Interviewer: The target is an HTH tetR-type domain-containing protein from Dubosiella newyorkensis.

Target sequence: MTTQSELSREWITQALYELLKTKPFASITNKEITDKAGLSHITIYRLFDSKEEIILKDLKTRIRKSFLKEYHIADLFDFYQSNQELIDCLYQNHLSI

Starting binder: MSLPRALATALIIFMKAMLKLYIVKEKHKHEGDYEERLQQVKKDFLNELEELRKQVKEKDIRIYDELADAMIEVVDNVIKQYLN

Co-folded model of the target and the binder:
């Protein structure tokens, strides 16, 4: 049960980032997100307050996971490399260019 | 500024601050101004977040502030670790 909710959140997050590659964030609907994630249309409302919260919660998880412990310079580069695609996706949304 | 771009820019500002904190620890840990240097990194980071905030749309400010608060929490925790 908890594991299934965690998987659903992950699938919704990935679906949103894939959609961001092709269309502006403002135009993405919750239905499009759930359709791409392969989930029922109501699942996103049960798990997130809004599509904006999807990005927020993912970013908070990433920074907390990476920097709660003592780290070395290599860990900073790994964080940047691991998040390069996400930063590009959020920053250079295809249709906003 | 769109919300995704604002959040990505904030993340870049955060990563720059984290790199600067690491450099201060590695190069200045045994100097008398060590703590002052760490706090200066935080001050510059907060200023950059505040300047970016001015470009965030009113409808998005709550989401931006929540991410900024999480980033500040991490910066504070790292500074505490580096002073121990």
């Amino acid at each position: 049960m908890t594991t299934q909710s965690e998987l659903s959140r992950e699938w919704i997050t990935q679906a949103l980032y894939e959609l961001l590659k092709t269309k502006p964030f403002a135009s993405i609907t919750n239905k499009e997100i759930t359709d791409k994630a392969g989930l029922s249309h109501i699942t996103i409302y049960r798990l997130f307050d809004s599509k904006e919260e999807i990005i927020l919660k993912d970013l908070k998880t990433r920074i907390r996971k990476s920097f709660l412990k003592e780290y070395h310079i290599a860990d900073l580069f790994d964080f940047y490399q691991s998040n390069q695609e996400l930063i590009d996706c959020l920053y250079q949304n295809h249709l906003s260019i | 500024m769109s919300l995704p771009r604002a959040l990505a820019t904030a993340l870049i500002i955060f990563m720059k601050a984290m790199l600067k904190l690491y450099i201060v620890k590695e190069k200045h840990k045994h100097e008398g101004d060590y703590e002052e240097r760490l706090q200066q990194v935080k001050k510059d980071f907060l200023n950059e977040l505040e300047e970016l905030r001015k470009q965030v749309k009113e409808k998005d400010i709550r989401i931006y502030d929540e991410l900024a608060d999480a980033m500040i929490e991490v910066v504070d925790n790292v500074i505490k670790q580096y002073l121990n």

Designer: All the structures and binding effects here are predicted by computation, not measured in a laboratory.

Interviewer: The first design is D65N, in the binder's third helix, where D65 has no steady contact with the target. Is that a predicted gain, a loss, or neutral?

Designer: Neutral. N65 makes no steady contact either, so the charge there probably matters little. The starting binder remains the template, the best design so far, on which each edit is made.

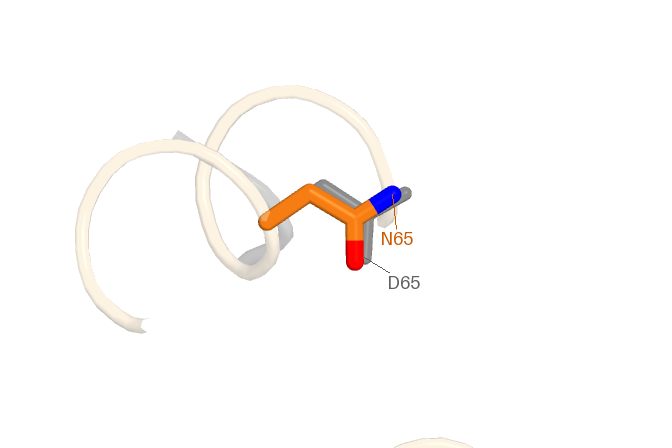
D65N, with no target residue near enough to draw; close-ups show the old side chain in gray, the new in orange and target residues in blue. Only one of the repeated predictions is pictured each time, with dashes for its possible hydrogen bonds; a bond that most other predictions lack is treated as absent in the text.

Interviewer: Next is K25R/V78I. K25, in the first helix, has no lasting target contact, while V78, in the third, rests against the target's Y71. Stronger or weaker predicted binding?

Designer: Neither; about equal. R25 stays out of contact and I78 still meets Y71. Both edits preserve the chemistry, which may be why so little changes. Neither is kept.

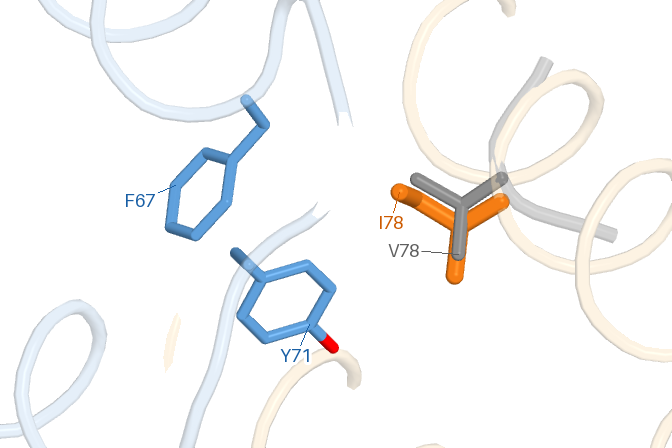
V78I beside the target's F67 and Y71.

Interviewer: L11Y/V78T changes that valine again, along with first-helix L11, which touches the target's F79 and I87. Where does it land relative to the template?

Designer: Below it in predicted binding. Y11 keeps those contacts, reaches the target's L59, R62 and I63, and hydrogen-bonds to its N83. T78 loses the target's Y71 and only grazes its F67. Either edit could be responsible, since both bring a hydroxyl to largely nonpolar surroundings.

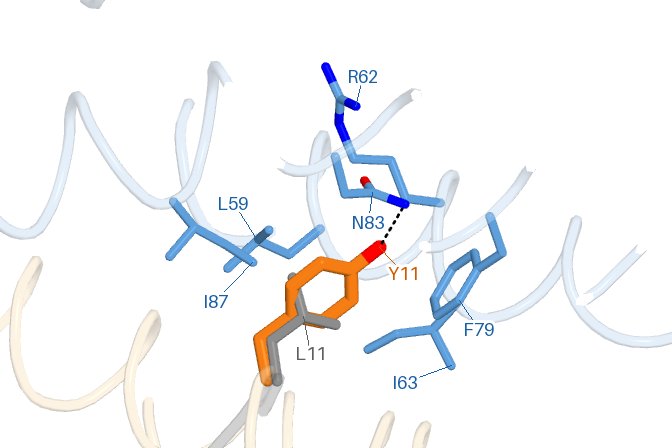
L11Y among the target's L59, R62, I63, F79, N83 and I87.

Interviewer: L67 in the third helix lies against the target's L56 and L59. Does L67K lose or gain predicted affinity?

Designer: It loses a great deal, and the variant has no reliable modelled pose, so I can't describe new contacts. The likely problem is burying a charge against leucines, where it gives up water and gets little in return.

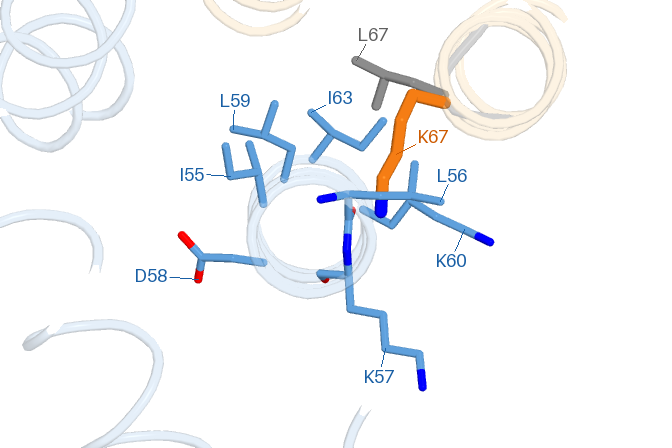
L67K laid onto the earlier design's pose, with the target's I55, L56, K57, D58, L59, K60 and I63.

Interviewer: A70, a turn further along, touches the target's K60. Is A70H expected to make the binder stick better?

Designer: Yes, predicted binding improves, and this becomes the template. H70 keeps that contact, hydrogen-bonds to the K60 backbone and reaches the target's I63, plausibly filling space that alanine leaves empty. Elsewhere, the binder's R5 gains a backbone hydrogen bond with the target's L90, and the binder's L11 shifts from the target's I87 toward its L59 and I63. The salt bridge from binder E73 to target R64 is lost.

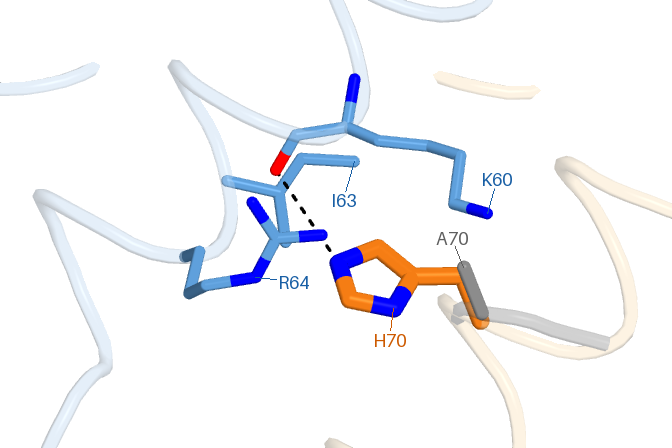
A70H with the target's K60, I63 and R64.

Interviewer: Now Y22M/Q81E. First-helix Y22 sits against the target's I73. Third-helix Q81 touches the target's E70 and Y71 and hydrogen-bonds to the Y71 backbone. Gain, loss, or neutral in the prediction?

Designer: A loss. M22 spreads over the target's Y71, H72, I73 and L76, but E81 has no steady contact, and the backbone bond from binder R5 to target L90 goes. Glutamate lacks glutamine's hydrogen-bond donor and may be repelled by the target's E70, though losing the tyrosine ring could equally explain the result.

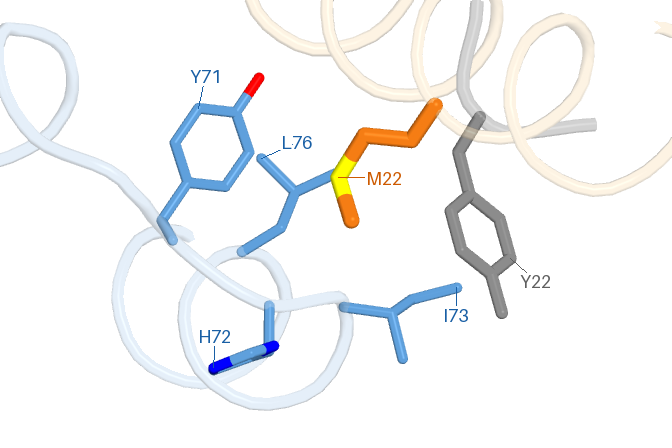
Y22M with the target's Y71, H72, I73 and L76.

Interviewer: K20E/H70L changes first-helix K20, which makes no steady target contact, and the histidine that meets the target's K60 and I63. Is predicted binding stronger or weaker?

Designer: Stronger, and both edits enter the template. L70 gives up the hydrogen bond but lies against the target's K60, I63 and R64. Lysine and arginine have long hydrocarbon stems, so leucine can suit this patch despite their charged tips. E20 has no steady contact, which makes leucine the likelier contributor, but the edits aren't separated.

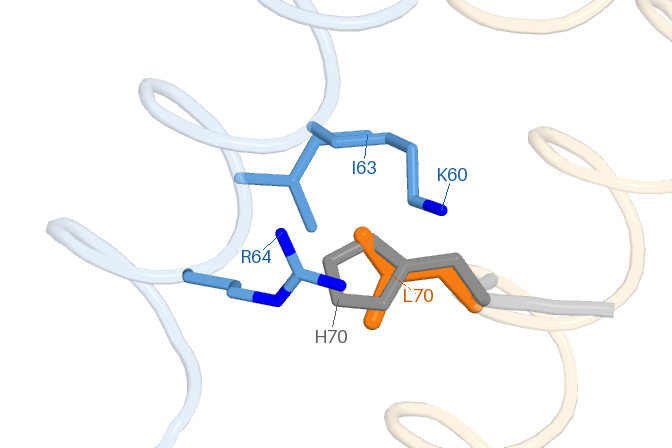
H70L against the target's K60, I63 and R64.

Interviewer: In I63Y/Q81E, the binder's third-helix I63 starts against the target's E52, E53 and L56, and Q81 against its E70 and Y71. Where does this land?

Designer: On par with the template in predicted binding, so it isn't kept. Y63 retains those contacts and hydrogen-bonds to the target's S50. E81 again loses its contacts, and the salt bridge from binder R62 to target E53 disappears. The edits may offset each other, or both may matter little.

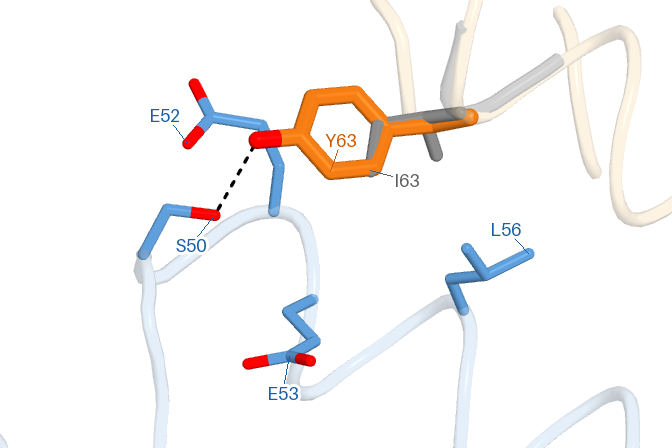
I63Y with the target's S50, E52, E53 and L56.

Interviewer: F14 in the first helix leans on the target's F67. Does F14H gain or lose predicted affinity?

Designer: Neither. H14 still meets F67, so a smaller, more polar ring seems adequate. The binder's V74 picks up the target's L68, while some contacts with the target's E70 and Y71 fall away. The template keeps phenylalanine.

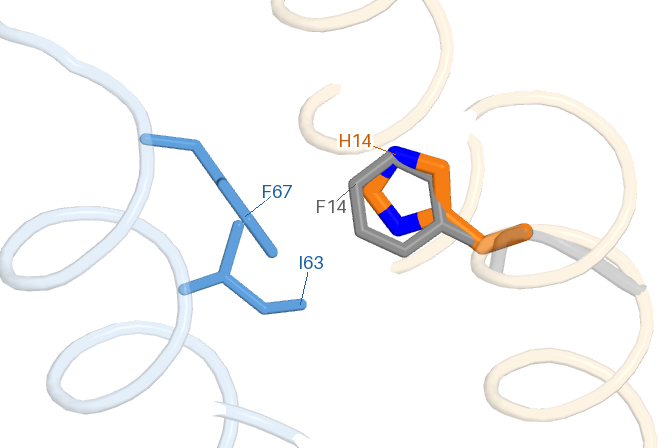
F14H near the target's I63 and F67.

Interviewer: Third-helix E73 now only brushes the target's L68. Does E73Y improve predicted binding?

Designer: No, it stays roughly where it is. Y73 does settle against L68, but a contact with that loop may be too peripheral to help. The edit is left out.

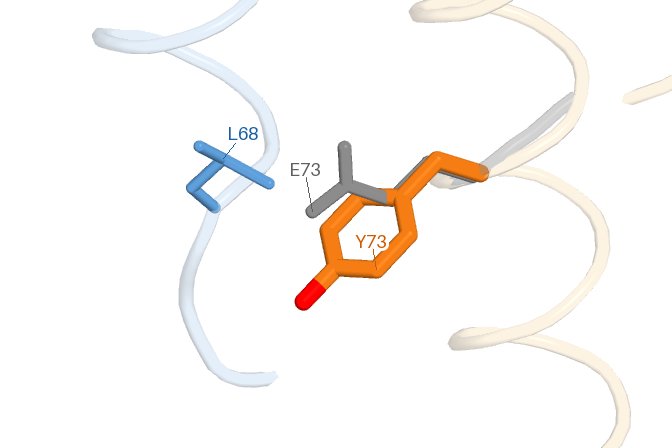
E73Y beside the target's L68.

Interviewer: First-helix I12 touches the target's I87. Would you label I12W a predicted gain, a loss, or neutral?

Designer: Neutral. W12 keeps I87 and also reaches the target's Y80. There seems to be room for a large ring but no clear reward, so isoleucine stays.

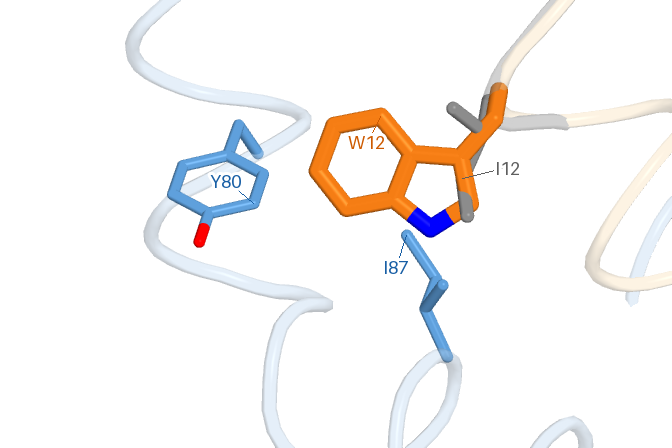
I12W with the target's Y80 and I87.

Interviewer: E66, in the third helix, touches the target's L56 and forms a salt bridge with its K60, while sitting near its like-charged E53. Is E66Y predicted to bind more strongly or more weakly?

Designer: About equally. Y66 keeps only the L56 contact. Removing the charge takes away an attraction and a repulsion together, and they may cancel. The template is unchanged.

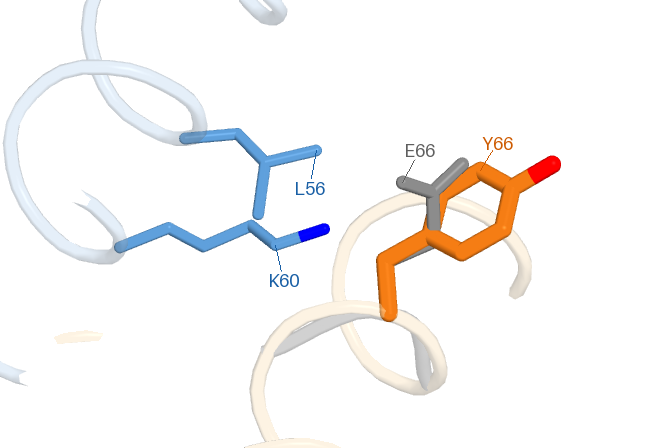
E66Y with the target's L56 and K60.

Interviewer: Y22L changes only the tyrosine resting on the target's I73. Where does its predicted binding fall relative to the template?

Designer: Below it. L22 touches the target's Y71 as well as I73, so the contacts alone don't explain the drop. Together with the methionine design, it suggests that tyrosine's broad, flat ring fits here better than an aliphatic chain.

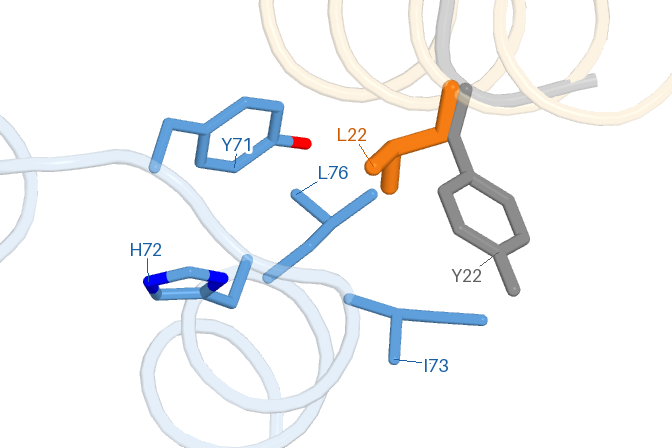
Y22L with the target's Y71, H72, I73 and L76.

Interviewer: Next comes P4V/N77M. P4, early in the first helix, sits against the target's F25 and L90, and third-helix N77 grazes its L68. Is affinity predicted to rise or fall?

Designer: To fall. V4 keeps proline's partners and M77 meets L68. However, the binder's R5 loses its backbone bond to the target's L90, and the binder's L11 and I12 lose the target's I63 and I87, respectively. Proline's rigidity may help position the start of the helix, though N77M could share the blame.

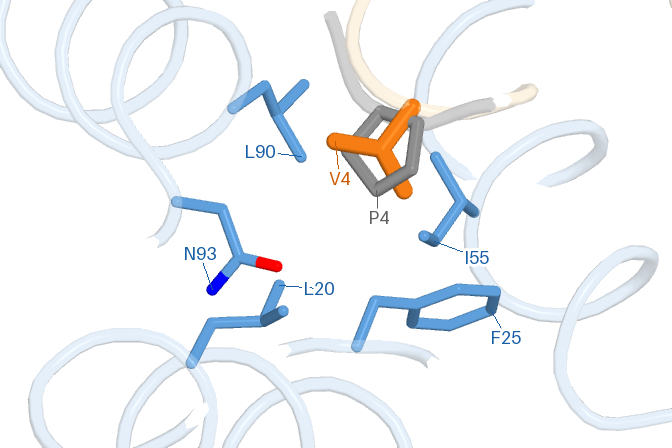
P4V among the target's L20, F25, I55, L90 and N93.

Interviewer: A8, a turn along that helix, touches the target's L90 and Y91. Is A8L expected to make the binder stick better?

Designer: No, predicted binding worsens. L8 touches the same residues, but the binder's P4 loses L90, and its R5 loses both the backbone bond to L90 and its packing against Y91. The larger side chain probably wedges this end of the helix away from the target.

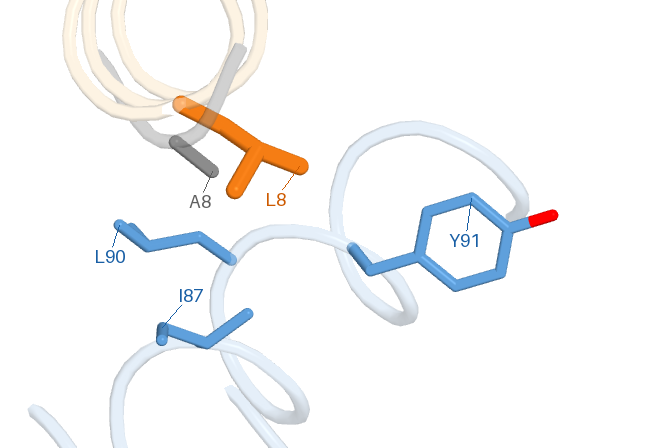
A8L with the target's I87, L90 and Y91.

Interviewer: P4V/L70N replaces the proline against the target's F25 and L90, and the leucine against its K60, I63 and R64. Predicted gain, loss, or neutral?

Designer: A loss. V4 adds the target's N93, but N70 retains only K60. The backbone bond from binder R5 to target L90 goes again, and the binder's L7 loses the target's I55. Asparagine may be too polar to replace leucine's packing. Both designs containing P4V fare worse, but it never appears alone, so its share is uncertain.

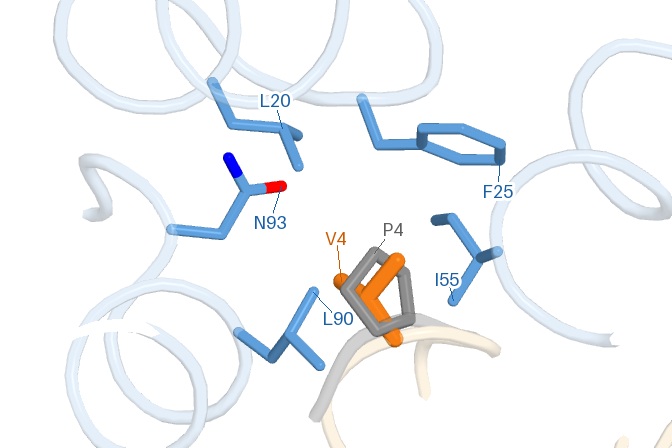
P4V with the target's L20, F25, I55, L90 and N93.

Interviewer: Which design is best overall?

Designer: The one carrying K20E/A70L relative to the start, reached by way of histidine at position 70. Its predicted binding is far better than the starting binder's, and its interface is modelled with confidence.

Final binder: MSLPRALATALIIFMKAMLELYIVKEKHKHEGDYEERLQQVKKDFLNELEELRKQVKEKDIRIYDELADLMIEVVDNVIKQYLN

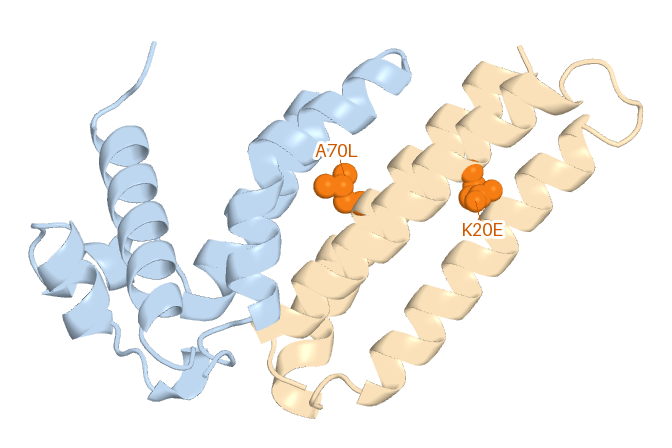
The final complex, with the target in pale blue, the binder in pale orange and side chains that differ from the start as orange spheres.

Interviewer: What does this target want from a binder?

Designer: The predictions favor a largely nonpolar face built from the first and third helices. In the first, the binder's L7, L11, M15 and M18 cover a hydrophobic stretch that includes the target's I55, L59, F67, L76 and F79, although most of those binder positions go untested. Near the target's L90 and Y91, the predictions favor a small residue at binder position 8 and probably proline at 4, letting the R5 backbone come close. At binder position 22, they prefer tyrosine to leucine.

In the third helix, they favor leucine at binder position 67 and something larger than alanine at 70, where histidine helps and leucine appears in the best design. The binder's V78, Q81 and Y82 meet the target's Y71. Binder positions 12, 14, 65, 66 and 73 tolerate the edits tried without a predicted benefit.

Above all, the predictions argue against lysine at binder position 67, and then against bulk at 8. They are less clear about polar replacements at 11, 70 and 78, since those losses come from paired edits. Extra contacts alone don't ensure better predicted binding, especially when neighboring residues lose theirs.